How can a nanobody grip a surface made largely of flexible methionines, small side chains and backbone, with few charges to steer by? This site on a copper-binding protein from Sphingobium poses that problem. Every structure and outcome here is a computer prediction, based on a model's assessment of the interface, and none is measured.

The target sequence is: MSGDMKGMPGMTGMDKKAPAAKTGHGVGVITAIDPQTAKLTIQHGPMPAVGWPAMTMAFKANPPTLLRGLQVGQRIGFDVMTHGMAAEITAVRPQ

The starting nanobody is: QVQLAESGGGLVQAGGSLRLSCAASGRSFRILAMGWFRQAPGKERDFVAGILVFLGEIYYADSVKGRFTITRDNYKNTLYLQMDSLKPEDTAVYYCKGLFMDKTTGEASFVWGQGTLVTVSS

Predicted complex (target, then binder):
Amino acid sequence: MSGDMKGMPGMTGMDKKAPAAKTGHGVGVITAIDPQTAKLTIQHGPMPAVGWPAMTMAFKANPPTLLRGLQVGQRIGFDVMTHGMAAEITAVRPQ
Amino acid sequence: QVQLAESGGGLVQAGGSLRLSCAASGRSFRILAMGWFRQAPGKERDFVAGILVFLGEIYYADSVKGRFTITRDNYKNTLYLQMDSLKPEDTAVYYCKGLFMDKTTGEASFVWGQGTLVTVSS
């Protein structure tokens, strides 16, 4: 924890740009897809790594091409990346 | 459905203190996360501090660590930001943001408040 990054000049920009990023993994059923906003609404199970109970929530997909081939009613596994209180889907897998 | 109301902003001298409040109101909701963001003139809206309720974790931007303290009153559904040792660079509009789940439907969404202005003079 007290490694090289703590003492290195020039690392302040990296430290200041991001609150601690978290990754989460979930499984759920797609309840809506909005291609114009690149959003996927998922009724998903608990995602403890990011502090979410089972719920239904809309997520922006980044990149938007992750929406390709998805259908309402489909069960998927998915990954999210959170930064502060922002969250985006970063991966989608068939279940 | 859930509404956020910030208060407590104002003008304060450098070295001074302010306490911001953000009250969440609505029917049949659960708080999953709440936090503070700020937007200085001509800049992007930046994260300041937040609490993840289920994890019990509190996070601060590096620029405010040791000076700002986030707390929450579960009974009042109110988030506070105690700002001490204020500097002119803390001047910004401060926004409350929350993640709320409807207890009846299980649907969750983010909500922003309207903002409260903090001005720190030299």

Residues are numbered sequentially along each chain, with no antibody scheme. Each step alters the incumbent, the best design so far.

What happens when the binder's Tyr59 changes to Val and Gly106 to Ser? The tyrosine leans on and hydrogen-bonds to target Lys22, while the glycine pairs backbones with target Thr56. Together the changes are predicted to boost binding, and both are kept. The pose shifts, Val59 meets target Pro19, and Ser106 preserves the backbone bond. Neither change can be credited alone.

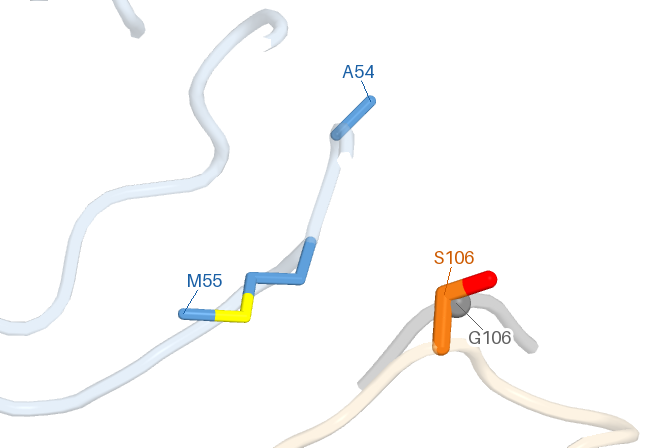
Gly106 to Ser is shown near target Ala54 and Met55, with the old residue gray, the new one orange and the target blue. Here and below, any dashes link polar atoms that lie close in one sampled model; the description keeps to bonds found in a majority of the models.

What of Leu55 to Met with Glu57 to Asn, in CDR2? The leucine lies against target Lys22, Val50 and Gly51, and the glutamate forms a salt bridge with that lysine. Predicted binding diminishes sharply, so the incumbent stays. In a shifted pose, the new methionine reaches only target Gly51 and the asparagine finds no steady partner. Losing the charge pair probably contributes, though the two effects cannot be separated.

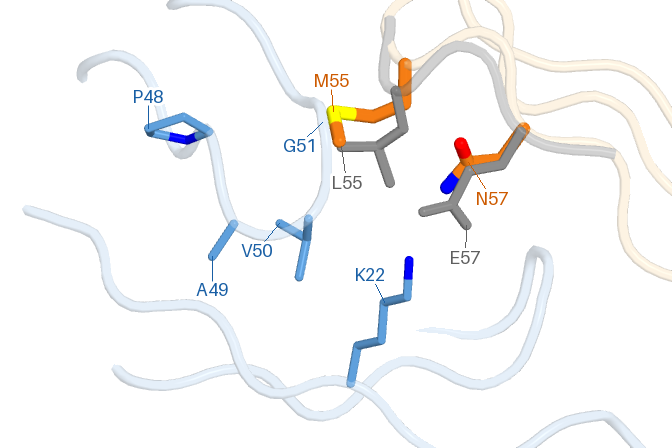
Leu55 to Met and Glu57 to Asn appear with target Lys22, Val50 and Gly51.

How does Gly98 to Glu fare, at a CDR3 position that only grazes target Met85? It is predicted to diminish binding greatly. The glutamate makes no lasting contact, the binder moves, and its neighbors Lys97 and Leu99 lose, respectively, a hydrogen bond to target Met85 and contact with target Trp52. There may be no room here for a large, charged side chain.

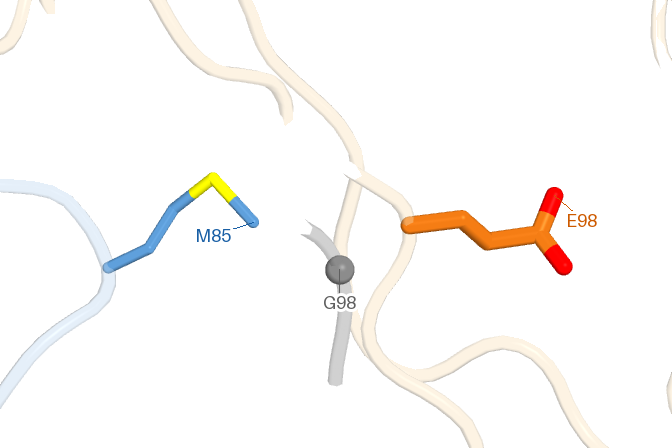
Gly98 to Glu is drawn beside target Met85.

And Ala108 to Ile? This CDR3 alanine nestles against target Met55 and Met57 while its backbone bonds to that of target Thr56. A steep fall in binding is predicted, and the variant cannot be placed reliably. The branched side chain plausibly holds the two backbones too far apart to pair.

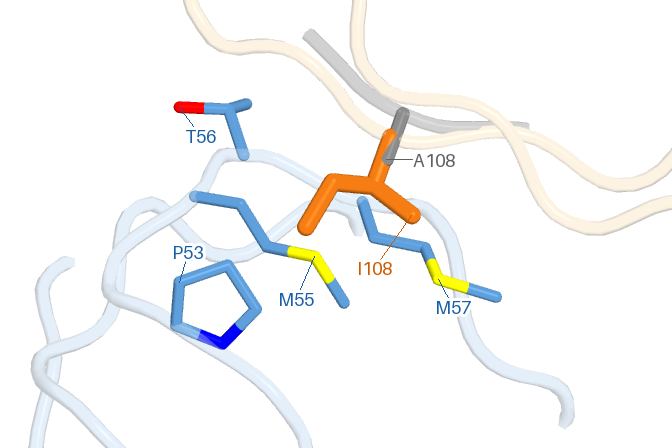
Ala108 to Ile is overlaid on the earlier pose, near target Met55, Thr56 and Met57.

What follows from Leu99 to Lys, where the leucine touches target Trp52 and Met57? The change is expected to diminish binding severely. The lysine retains only the methionine contact, the pose shifts, and binder Lys97 loses its hydrogen bond. This nonpolar patch likely offers little to repay a charge for shedding water.

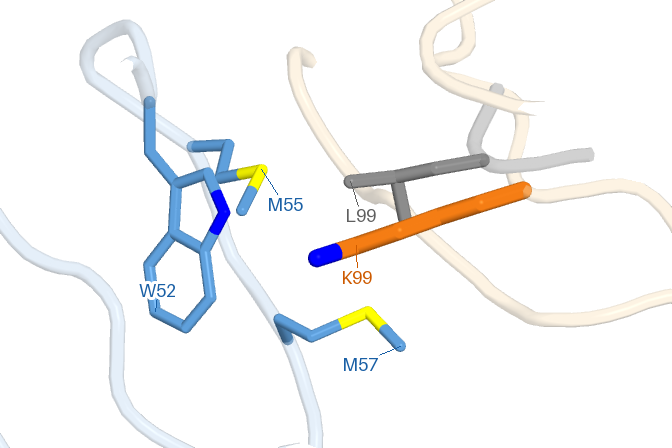
Leu99 to Lys is seen with target Trp52, Met55 and Met57.

Does Met34 to Glu matter, at a CDR1 position that just brushes target Met85? Predicted binding is about the same, and the change is not kept. The glutamate's contact is equally faint, suggesting that this position contributes little to the interface.

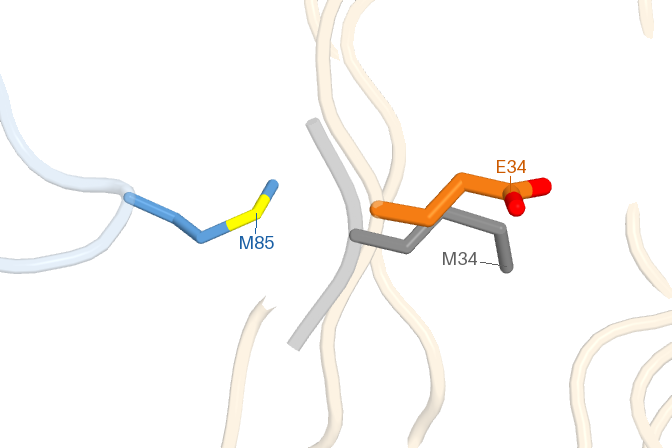
Met34 to Glu appears near target Met85.

What about Leu32 to Ile, where the CDR1 leucine rests on target Pro53 and Met55? The prediction hardly moves, and leucine stays. Isoleucine keeps only the proline contact, and as the pose adjusts, binder Leu52 replaces binder Leu55 against target Lys22. The gains and losses may roughly cancel.

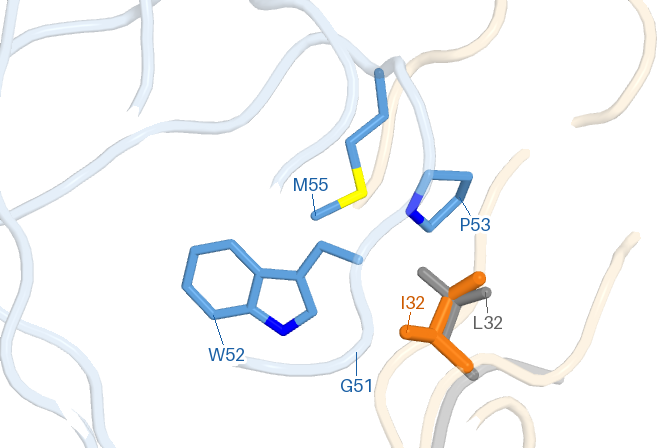
Leu32 to Ile is shown with target Trp52, Pro53 and Met55.

How do Ala33 to Val and Leu99 to Pro work together? The alanine contacts target Met85, and the leucine target Trp52 and Met57. The pair is predicted to diminish binding drastically, and no dependable pose emerges. Proline could distort CDR3 while giving up the leucine's reach, but the valine may share the blame.

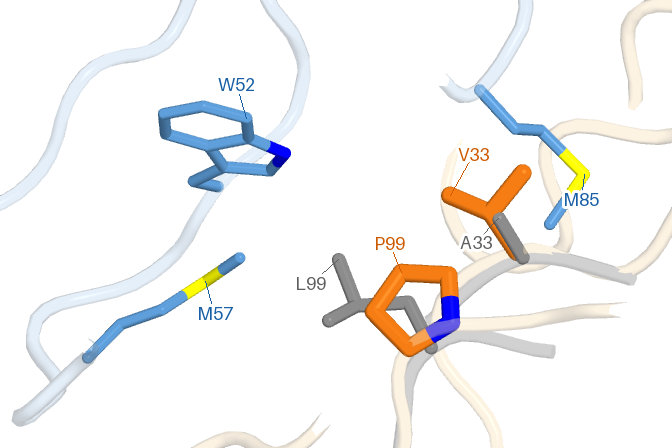
Ala33 to Val and Leu99 to Pro are laid onto the earlier pose, by target Trp52, Met57 and Met85.

What does Phe54 to Arg do, where the CDR2 ring lies across target Gly51 and Pro53? It is predicted to boost binding, and this variant becomes the incumbent. Arginine covers the same residues, so the contacts do not explain the gain. Perhaps its hydrocarbon stem preserves the packing while its charged tip suits the surrounding water.

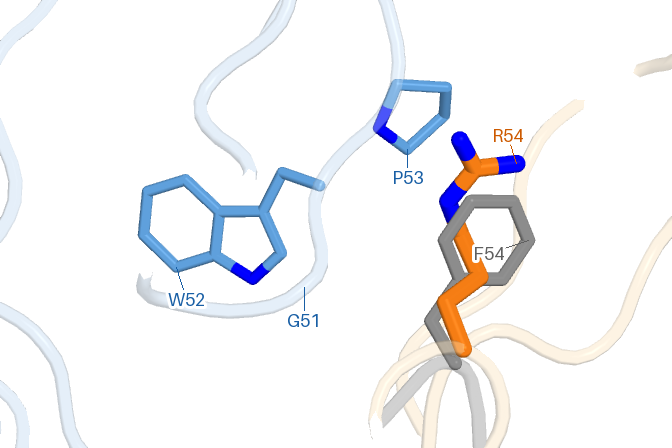
Phe54 to Arg is drawn with target Gly51, Trp52 and Pro53.

What if the charge is reversed by changing Lys97 to Glu? The lysine presses against target Met85 and hydrogen-bonds to its backbone. Modelled binding diminishes. Glutamate still touches that methionine, but the bond is gone, and binder Phe110 parts from target Met57. A likely reason is that a carboxylate cannot donate a hydrogen bond to a backbone carbonyl as lysine can.

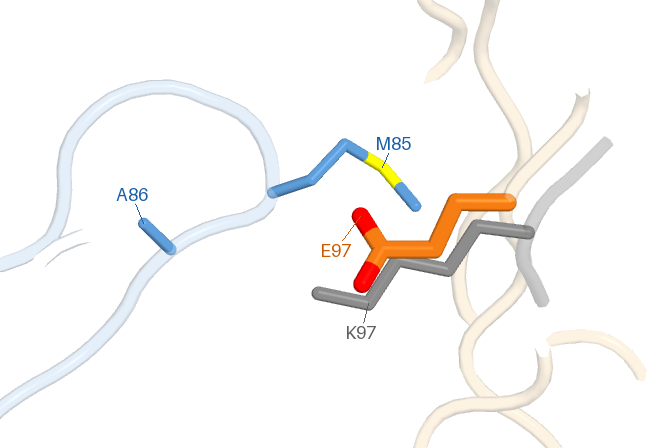
Lys97 to Glu appears beside target Met85 and Ala86.

How does the salt bridge to target Lys22 respond to changing Glu57 to Asp? The shorter acid is predicted to diminish binding. Yet the bridge survives, and binder Leu52 and Met101 gain contacts with target Lys22 and Met55, respectively. The contacts leave this loss unexplained, although aspartate's reduced reach might strain the bridge.

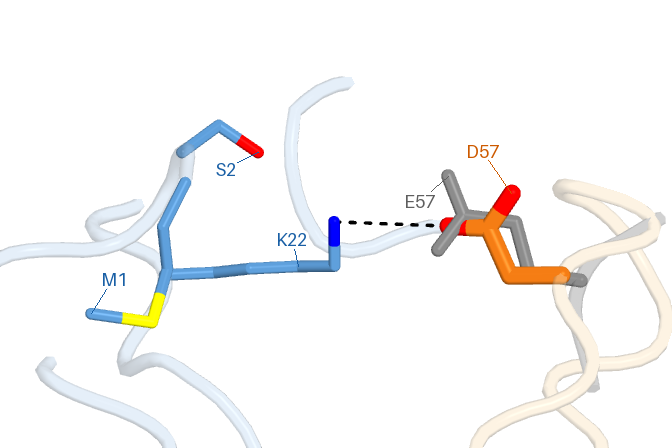
Glu57 to Asp is shown with target Met1, Ser2 and Lys22.

What comes of Glu107 to Ile, where the CDR3 glutamate merely skims target Thr56? Binding is expected to hold level, and the incumbent remains. Isoleucine comes into no fuller contact, and binder Leu32 slips off target Met55. The side chain at this position seems to have little part in recognition.

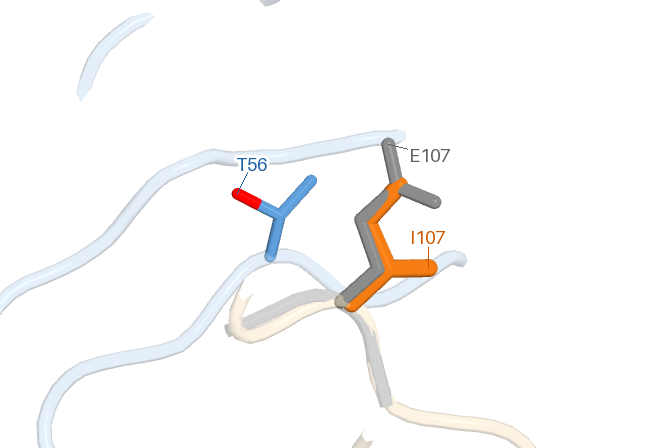
Glu107 to Ile is seen next to target Thr56.

And Ala33 to Glu, replacing a CDR1 methyl group that sits against target Met85? The change is predicted to boost binding and is carried forward. Glutamate hydrogen-bonds to target Trp52, while binder Met101 gains contact with target Met55 and binder Phe110 leaves target Met57. The tryptophan's ring NH is the probable donor, which would explain why a polar group suits such greasy surroundings.

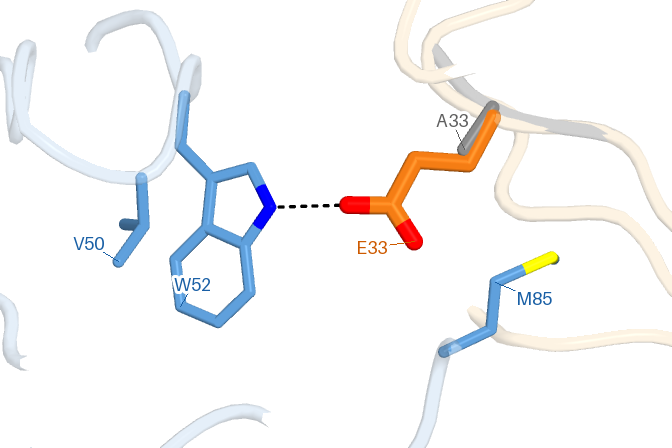
Ala33 to Glu is drawn among target Val50, Trp52 and Met85.

What does Ala108 to Tyr do to the alanine's hold on target Met55, Met57 and the Thr56 backbone? Predicted binding is greatly diminished. The tyrosine lies on target Pro53 and Met55, the backbone bond disappears, and the displaced binder trades several contacts, losing that of its Leu99 with target Trp52. As with isoleucine, bulk appears to prevent a close approach.

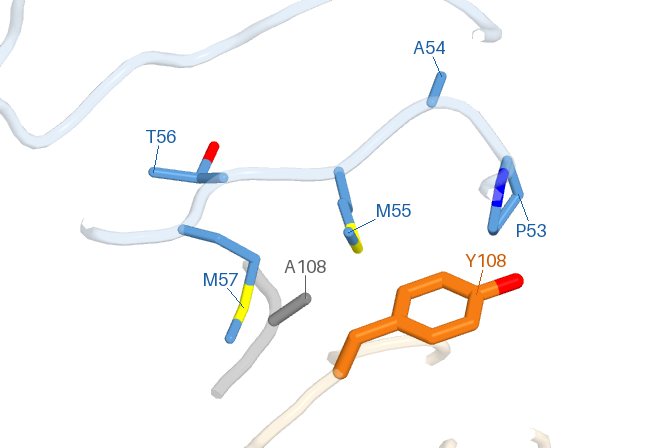
Ala108 to Tyr appears along target residues Pro53 through Met57.

Where do Arg54 to Ile and Met101 to Leu lead? The arginine covers target Gly51 and Pro53, and the CDR3 methionine target Pro53 and Met55. In combination they are predicted to diminish binding strongly. The pose changes, and neither new residue holds a steady contact. Shorter, branched chains may follow this stretch less well, but their separate roles are unknown.

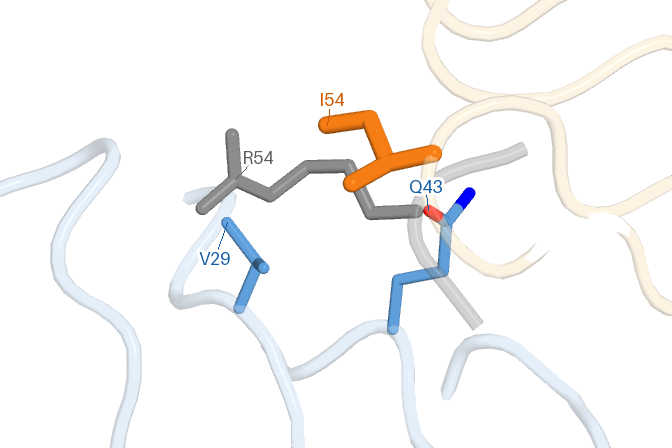
Arg54 to Ile is shown near target Val29 and Gln43, with the old binder laid onto the new pose.

What results from Ser106 to His with Ala108 to Leu? Both old residues bond to the backbone of target Thr56, and the alanine also touches its flanking methionines. Computed binding drops heavily, with no trustworthy placement of the binder. This fits the apparent crowding at binder position 108, though histidine may add to the damage.

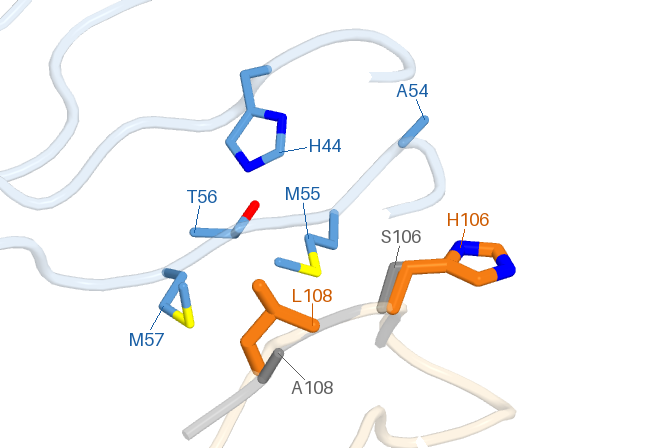
Ser106 to His and Ala108 to Leu are superimposed on the earlier pose, with target His44, Met55, Thr56 and Met57.

Does Glu107 to Pro make a difference, given the glutamate's glancing contact with target Thr56? It is predicted to diminish binding. Proline's contact is just as marginal, so the cause may lie in the backbone: its ring restricts the chain between binder Ser106 and Ala108, which both bond to that threonine.

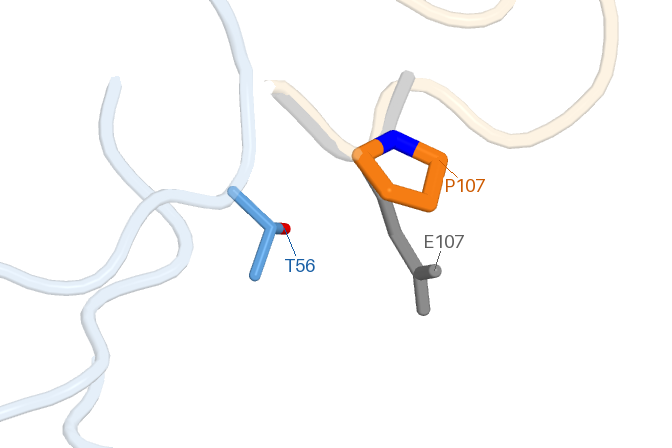
Glu107 to Pro is drawn beside target Thr56.

What about Phe110 to Tyr, adding a hydroxyl to a CDR3 ring that rests on target Met85? No real difference in binding is predicted, so phenylalanine is retained. Tyrosine makes the same contact, which suggests that the shared ring does the work.

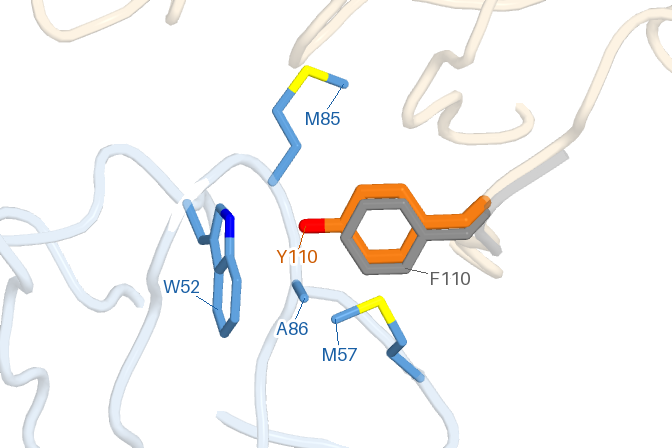
Phe110 to Tyr appears with target Trp52, Met57, Met85 and Ala86.

How does Glu107 to Gln fare, removing a charge that scarcely meets target Thr56? Predicted binding is essentially unchanged, and the incumbent stands. Glutamine touches the threonine just as lightly. Taken with the isoleucine result, this implies that the charge is dispensable.

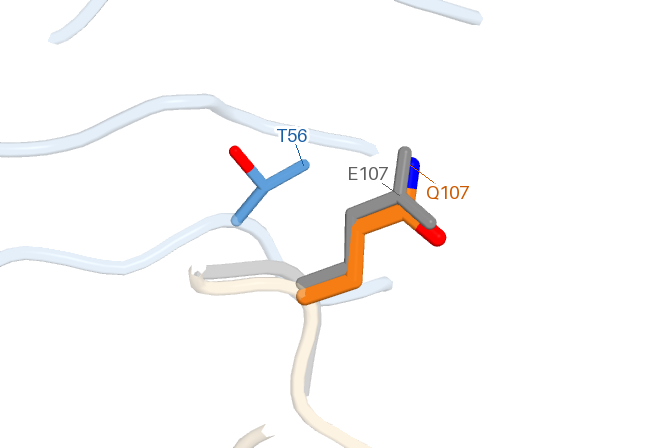
Glu107 to Gln is shown alongside target Thr56.

The best design overall combines Ala33 to Glu, Phe54 to Arg, Tyr59 to Val and Gly106 to Ser. It is predicted to bind far better than the start, with a confidently modelled interface.

Its sequence is: QVQLAESGGGLVQAGGSLRLSCAASGRSFRILEMGWFRQAPGKERDFVAGILVRLGEIVYADSVKGRFTITRDNYKNTLYLQMDSLKPEDTAVYYCKGLFMDKTTSEASFVWGQGTLVTVSS

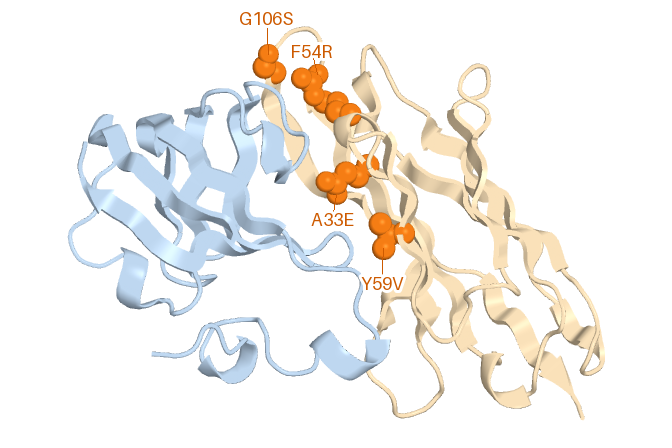
The whole final complex has the target in pale blue and the binder in pale orange, with side chains that differ from the start as orange spheres.

What, then, does this target want? The predictions favor a CDR3 that runs close to the strand around target Thr56, with backbone bonds from binder Ser106 and Ala108. They favor nonpolar cover nearby: binder Leu99 on target Trp52 and Met57, binder Leu32 and Met101 on target Pro53 and Met55, and aromatic rings at binder positions 37, 47 and 110 around target Met85. In CDR2, Arg54 is preferred to phenylalanine, while Leu55 and Val59 supply further packing.

Charged residues do well in these predictions when they have a specific partner. The binder's Glu33 meets target Trp52, its Lys97 meets the backbone of target Met85, and its Glu57 pairs with target Lys22, faring better than aspartate.

The predictions argue against bulk at binder position 108, glutamate at 97 or 98, lysine at 99, and proline at the otherwise tolerant position 107.